The target was RelE, the toxin of a bacterial addiction module. Its site for the binder, a nanobody, combined a largely hydrophobic patch between helices and a strand with a neighbouring stretch of sheet.

Target sequence: MKYKILFHPQAAREVEKLDNRVKLLVFKQIKKLSLTPGLGHELGNKQGFDLSGYRKIYADKKKLRIIYKFADETIFVQIIAVGKRESMEVYKKAAKRRE

Starting nanobody: EVQLVESGGGVVQPGGSLRLSCAASGFSISLNSLYWYRQAAGIERELIASIDWFGDTDYVDSVKGRFTISRDNSENTMYLQMNSLRAEDTGLYYCAARIVKWGRPTYYWGQGTLVTVSS

This is the structural model for those sequences.
């Protein structure tokens, strides 16, 4: 089954700011989610940010973190945040975007 | 405020062509799933074309080879090129976007533009 990819508007903006080479690497990882959305690591509480039900994958030699969610009964994978792996800001952004 | 506005509808003879536009404001159409629907009198709204986040397109069989969906990110506008129009293509055409908002996928609709195919 092929899942449809949707972006949170701020996640779309984060991807669009990447240079073209890095953007393509991010796209390759996101395309994997359309076929295998369970690929990423499940998240829970991340330093005070409740991300239960969310997952992460990496891109660009693990320099970038992509936070997303999906449910088996839906056809959607929602890209919630994209940010540098070295920073915990991506988890904070993802948690804020739940609301 | 998310807003979609269609234009380009009109009266055209069978075999003719029209190009519909869907101007978006309040969000970027880049990386968003975008759709064209049509509604003939007395019938439910029908999805006829889509373009996904990566640019892959899909069409209902009745319009394949005749209609082309596209987008221009620089103008924040989606298009539907309609060729070889038939009487059964008559109807109200709507653009739509599916955006993640408040943690969930949310549909936004335009008001529609009328296409009439008649002699």
């Amino acid at each position: 089954m092929k899942y449809k990819i949707l972006f949170h508007p701020q996640a779309a903006r984060e991807v669009e700011k990447l240079d073209n080479r890095v953007k393509l690497l991010v796209f390759k990882q996101i395309k994997k989610l359309s076929l295998t959305p369970g690929l990423g690591h499940e998240l829970g509480n991340k330093q005070g940010f409740d991300l239960s039900g969310y997952r992460k994958i990496y891109a660009d030699k693990k320099k970038l973190r992509i936070i997303y969610k999906f449910a088996d009964e839906t056809i959607f994978v929602q890209i919630i945040a994209v940010g540098k792996r070295e920073s915990m800001e991506v988890y904070k952004k993802a948690a804020k975007r739940r609301e | 405020e998310v807003q979609l506005v269609e234009s380009g509808g009109g009266v055209v003879q069978p075999g003719g062509s029209l190009r519909l536009s869907c101007a978006a404001s309040g969000f970027s159409i880049s990386l968003n799933s975008l759709y064209w629907y049509r509604q003939a009198a007395g019938i439910e709204r029908e999805l006829i074309a889509s373009i996904d986040w990566f640019g892959d397109t899909d069409y209902v069989d009745s319009v394949k080879g005749r209609f082309t969906i596209s987008r221009d990110n620089s103008e924040n506008t989606m298009y539907l090129q309609m060729n070889s129009l038939r009487a059964e293509d008559t109807g109200l055409y709507y653009c739509a976007a599916r955006i993640v908002k408040w943690g969930r996928p949310t549909y936004y609709w335009g008001q529609g533009t009328l296409v009439t195919v008649s002699s």

Every structure and binding effect described here was computed, not measured. In the starting model, the binder's CDR1 and CDR2 loops covered the patch around target F7 and F27, while CDR3 lay across the strands bearing target L6, F76 and Q78. Each step modified the best design so far, and only improvements were carried forward.

## Step 1: G103P

Binder G103, in CDR3, made a backbone hydrogen bond to target K69. The binder was modified through G103P, and its predicted affinity fell. The variant could not be placed reliably on the target. Proline restricts the backbone and lacks an amide hydrogen, so it may have distorted the loop.

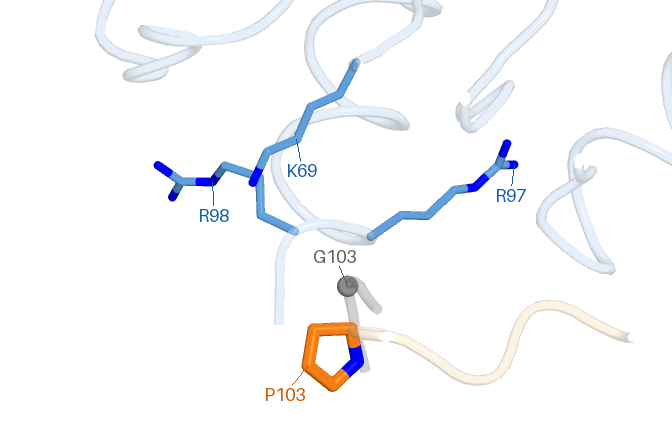
G103P beside target K69, R97 and R98, with the old side chain gray, the new one orange and target residues blue. Only one of the repeated predictions is pictured each time, with dashes for its possible hydrogen bonds; some don't hold up in repeat predictions, and the text doesn't count them.

## Step 2: W53V

Binder W53, in CDR2, rested against target I5, F7, F27, I30 and K31. With W53V, the binder was predicted to hold the target less firmly. Its new contacts were uncertain, but valine was probably too small to span this patch.

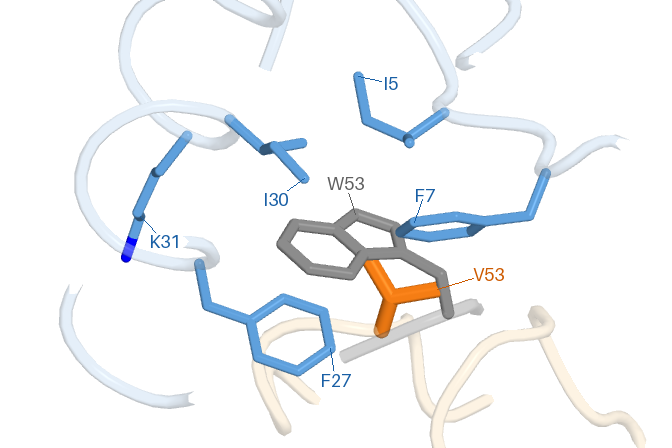
W53V among target I5, F7, F27, I30 and K31.

## Step 3: W53Y

Tyrosine next replaced the same tryptophan on the hydrophobic patch. Compared with the best design so far, W53Y was predicted to reduce affinity sharply. No dependable binding arrangement emerged. Aromatic character alone was apparently insufficient, perhaps because tyrosine has a smaller ring system and a polar tip.

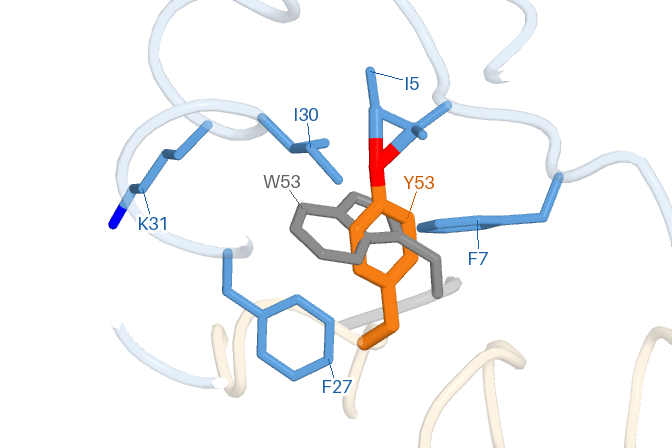
W53Y with target I5, F7, F27, I30 and K31.

## Step 4: R104H and P105L

In the binder's CDR3, R104 grazed target Q78, while P105 sat against target L6, F76 and Q78. When R104H and P105L were introduced, the computed verdict was impaired binding. The complex was poorly defined. Losing proline's rigidity may have loosened the loop, although this step alone could not separate the substitutions.

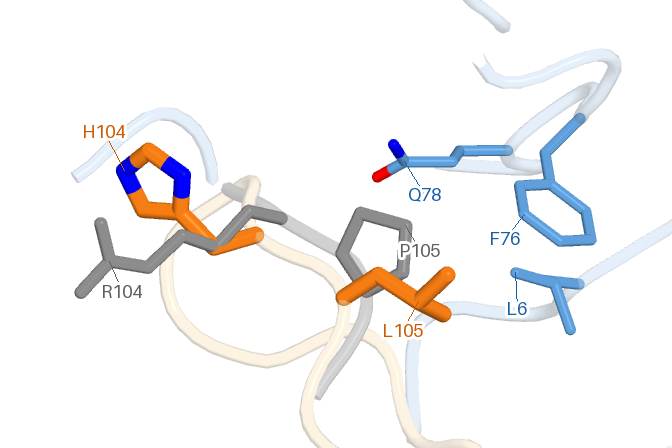
R104H and P105L near target L6, F76 and Q78.

## Step 5: W53E and P105M

W53E and P105M altered the binder where it met the hydrophobic patch and the sheet, respectively, and predicted affinity fell steeply. No new contacts could be trusted. Burying a charge among hydrophobic residues was a plausible cost, but the methionine may have contributed too.

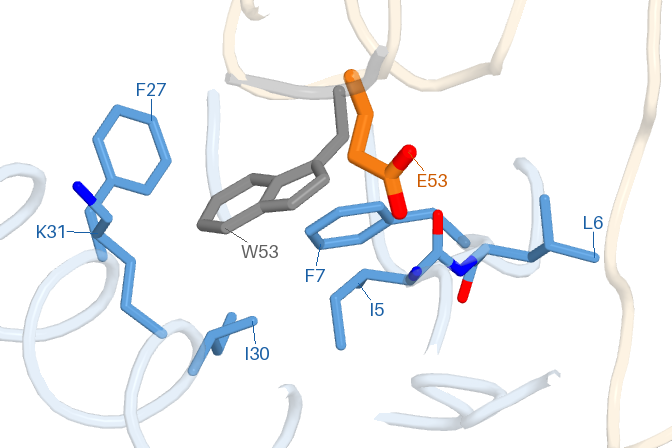
W53E, laid onto the earlier design's pose, near target I5, L6, F7, F27, I30 and K31.

## Step 6: R104H

Binder R104, which only brushed target Q78, was now changed alone. With R104H, the modelled binder held the target about as firmly, and the substitution was not kept. Histidine made the same marginal contact. This tolerance pointed to P105L as the likelier problem in step 4.

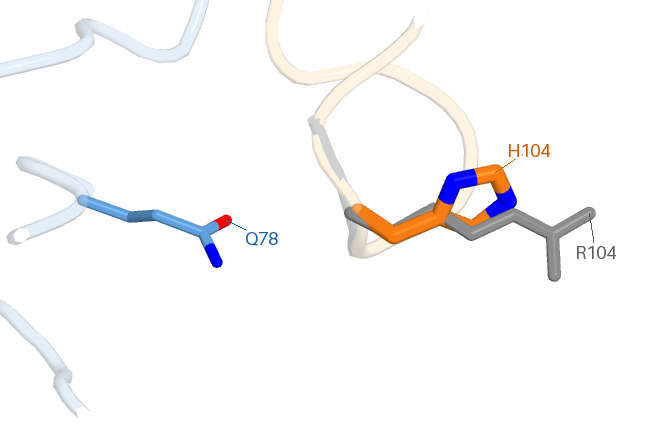
R104H beside target Q78.

## Step 7: S33N and W53I

Binder S33, in CDR1, lightly touched target I5 and L6, beside the patch covered by binder W53. Together, S33N and W53I were predicted to reduce affinity. The variant's position was uncertain. Lost tryptophan packing would fit the earlier results, though asparagine's effect remained unknown.

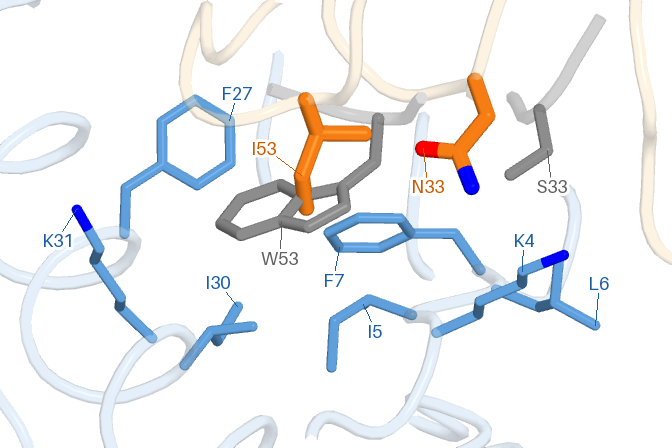
S33N and W53I with target K4, I5, L6, F7, F27, I30 and K31.

## Step 8: W53M

W53M put a flexible hydrophobic chain where the binder's tryptophan had met target F7, F27 and their neighbours. The computed verdict was weaker binding. No convincing complex resulted, and methionine probably could not reproduce the broad, flat face of the indole ring.

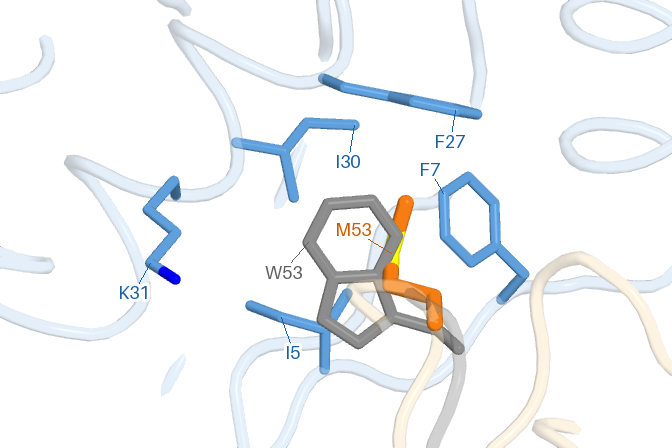
W53M among target I5, F7, F27, I30 and K31.

## Step 9: S33Q

Binder S33 scarcely reached target I5 and L6. The binder was modified through S33Q, and its predicted affinity rose, making this the best design so far. Glutamine lightly touched target K4 and L6. Its longer polar side chain may have suited the strand's surface, but such faint contacts did not clearly explain the gain.

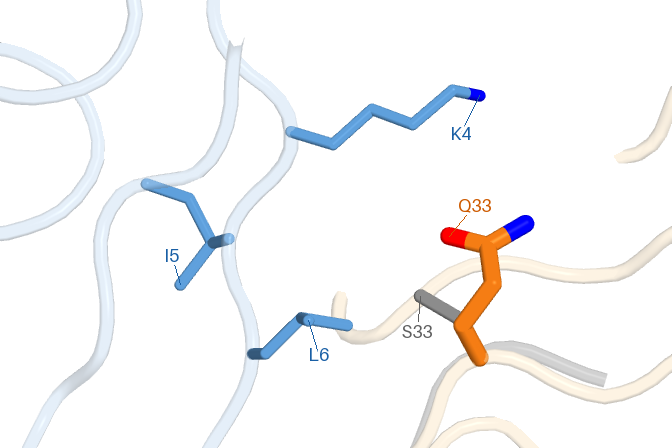
S33Q beside target K4, I5 and L6.

## Step 10: W53I

In the design now carrying Q33, isoleucine replaced the binder's tryptophan on the hydrophobic patch. With W53I, the binder was predicted to hold the target far less firmly. Its placement was unresolved. Like valine and methionine, isoleucine presumably supplied hydrophobicity without the necessary size and shape.

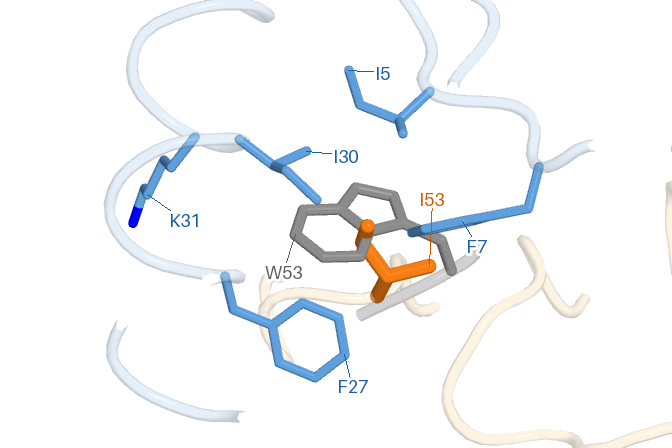
W53I with target I5, F7, F27, I30 and K31.

## Step 11: L31E

Binder L31, in CDR1, nestled among target F7, A12, V15, E16 and F27. Compared with the best design so far, L31E was predicted to reduce affinity greatly. The model gave no reliable contacts. Glutamate would probably have been costly to bury there and repelled by target E16.

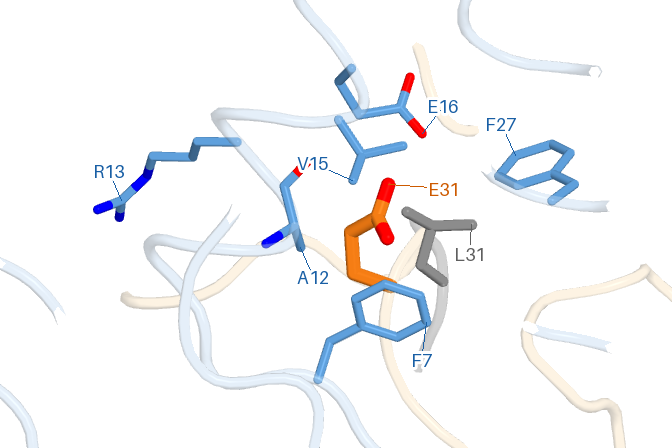
L31E, laid onto the earlier design's pose, near target F7, A12, V15, E16 and F27.

## Step 12: S30G and L31Q

Binder S30 lay against target E16 and hydrogen-bonded to it, next to the pocket holding binder L31. When S30G and L31Q were introduced, the computed verdict was severe impairment. The binding geometry was unclear. Losing the serine hydroxyl, making the leucine position polar, or both could have been responsible.

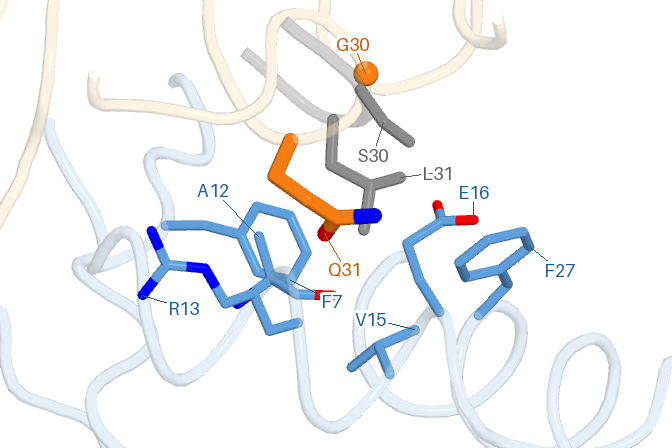
S30G and L31Q, laid onto the earlier design's pose, near target F7, A12, V15, E16 and F27.

## Step 13: L31N

L31N alone changed the binder's leucine in the pocket around target F7, V15 and F27, and predicted affinity dropped sharply. No trustworthy arrangement was found. Asparagine is neutral and close to leucine in size, which suggested that the pocket needed a nonpolar occupant.

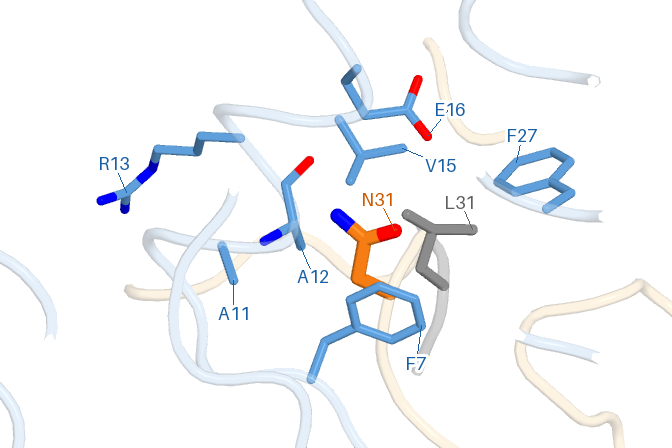
L31N, laid onto the earlier design's pose, near target F7, A12, V15, E16 and F27.

## Step 14: Q33D and R104N

Binder Q33 grazed target K4 and L6, and binder R104 grazed target Q78. With Q33D and R104N, the modelled binder held the target less firmly. Its contacts could not be established. Since position 104 had tolerated histidine, losing glutamine's reach was a reasonable suspect, but neither substitution was tested alone.

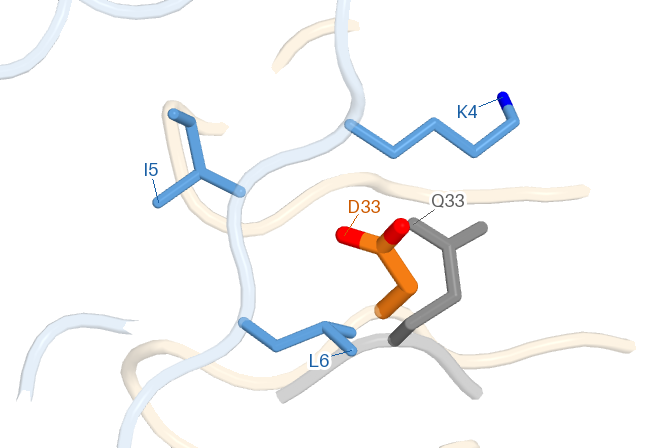
Q33D beside target K4, I5 and L6.

## Step 15: W53I and G103D

Binder W53 covered the hydrophobic patch, and the backbone of binder G103 bonded to target K69. W53I with G103D was predicted to reduce affinity greatly. The complex was ill defined. W53I alone had already caused a large predicted loss, so little could be learned about the aspartate.

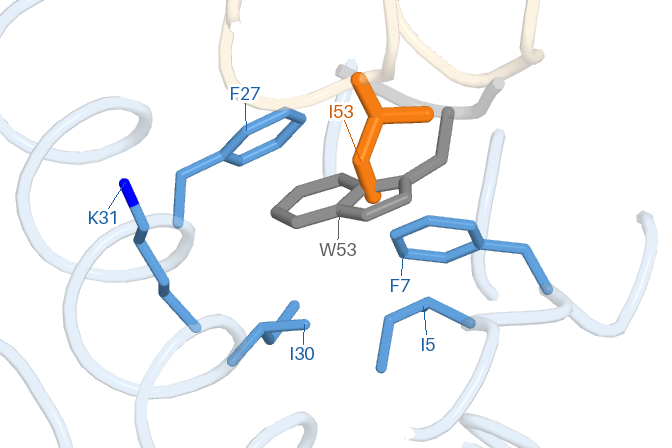
W53I among target I5, F7, F27, I30 and K31.

## Step 16: S30D and W53Y

S30D replaced the binder's hydrogen-bond partner for target E16, and W53Y changed its ring on the hydrophobic patch. The computed verdict was much weaker binding, with no credible placement. Tyrosine had fared badly alone, and aspartate may have added repulsion from target E16.

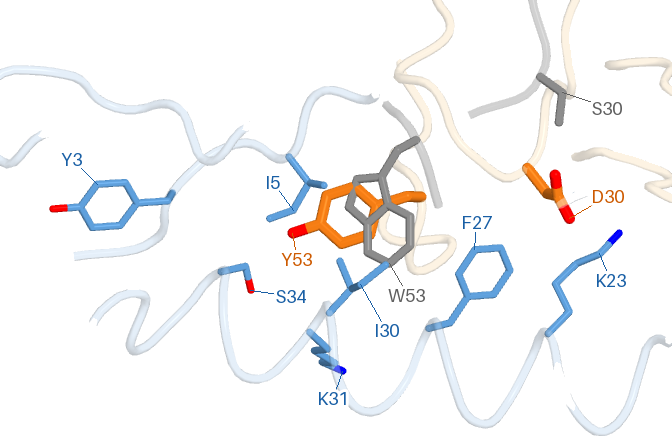
S30D and W53Y, with target Y3, I5, K23, F27, I30, K31 and S34 drawn.

## Step 17: L31R and V100Y

Binder L31 filled its pocket, while V100, in CDR3, lay against target L6, F7, H8 and Q78. The binder was modified through L31R and V100Y, and its predicted affinity fell steeply. The new contacts were indeterminate. Either larger side chain could have crowded the interface, and arginine also brought charge to a mostly nonpolar spot.

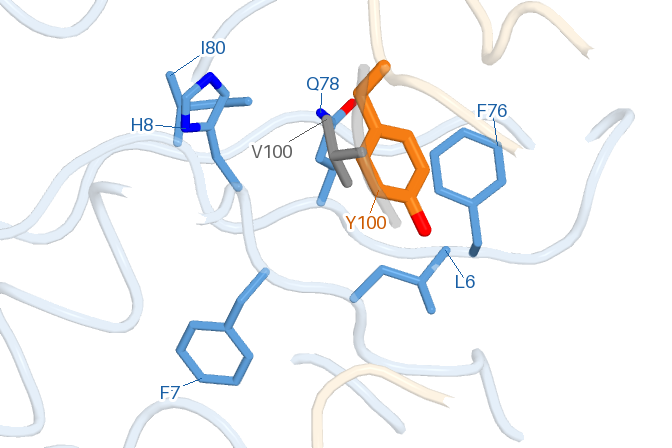
V100Y near target L6, F7, H8, F76, Q78 and I80.

## Step 18: R98E and W102G

In CDR3, binder R98 leaned on target L6 and F76, while binder W102 only brushed the target's own R98 and E99. With R98E and W102G, the binder was predicted to hold the target far more firmly, and both substitutions were kept.

Binder E98 lay against target K4 and formed a salt bridge with it, while G102 just reached target E99. Binder Q33 also settled against target K4. Meanwhile, binder I99 lost its contact with target P9, V100 its contact with target H8, and G103 its hydrogen bond to target K69. Reversing the charge near a lysine probably turned repulsion into attraction, although removing the bulky tryptophan may also have helped, and neither effect was isolated.

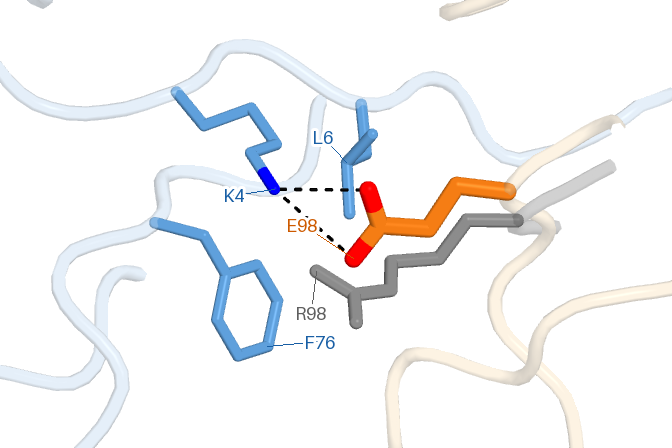
R98E beside target K4, L6 and F76.

## Step 19: F27L and N32L

The binder's F27 and N32, both in CDR1, had no consistent contact with the target. Compared with the best design so far, F27L with N32L was predicted to enhance affinity, and the pair was kept.

Binder L27 now rested on target P9, and L32 lightly touched target F7. Binder I99 regained target P9, while V100 regained target H8 and formed a backbone-to-backbone hydrogen bond with target F7. Binder E98 lost its close packing against target K4 but retained the salt bridge. Together, the leucines may have extended the hydrophobic contact and helped seat CDR3.

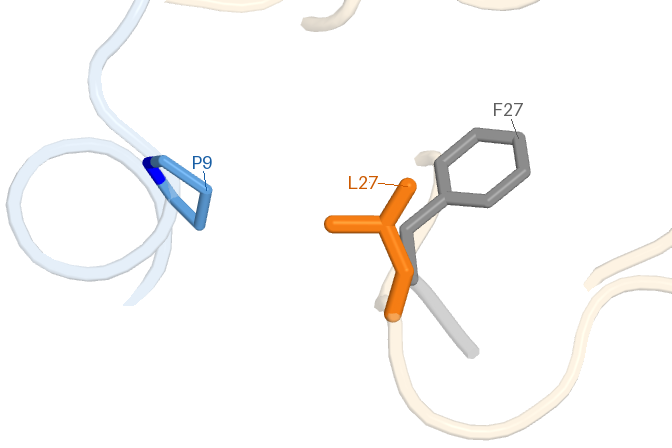
Binder F27L beside target P9.

## The final design

The best design overall carried F27L, N32L, S33Q, R98E and W102G. It was predicted to bind far better than the start, and its interface was modelled with confidence.

Final nanobody: EVQLVESGGGVVQPGGSLRLSCAASGLSISLLQLYWYRQAAGIERELIASIDWFGDTDYVDSVKGRFTISRDNSENTMYLQMNSLRAEDTGLYYCAAEIVKGGRPTYYWGQGTLVTVSS

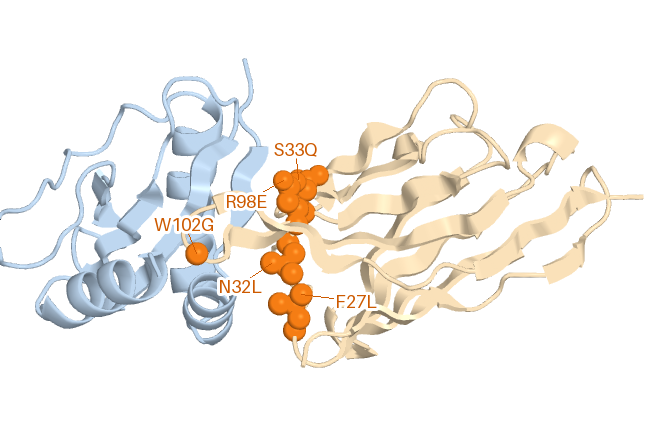
The final complex, with the target pale blue, the binder pale orange and side chains that differ from the start as orange spheres.

## What this target wants

The predictions favored two hydrophobic anchors on the binder: leucine at 31, in the pocket around target F7, V15 and F27, and tryptophan at 53, spread over target I5, F7, F27, I30 and K31, with binder F54 alongside. Every replacement tried at either anchor lowered predicted affinity. Keeping binder G103, which bonded to target K69 in the final model, was also favored. So was keeping S30 for target E16, and compact V100 and P105 on the sheet, although those three were changed only in combinations.

Around this core, the predictions favored binder glutamine at 33 and, together with glycine at 102, glutamate at 98 facing target K4. In the final model, binder Y35 also hydrogen-bonded to that lysine, and binder D52 and D56 formed salt bridges with target K2, though none of these three was varied. Leucines at binder 27 and 32 were favored as a pair, and peripheral position 104 accepted histidine. Above all, the predictions argued against polar or charged residues at binder 31, smaller side chains at 53, and proline at 103.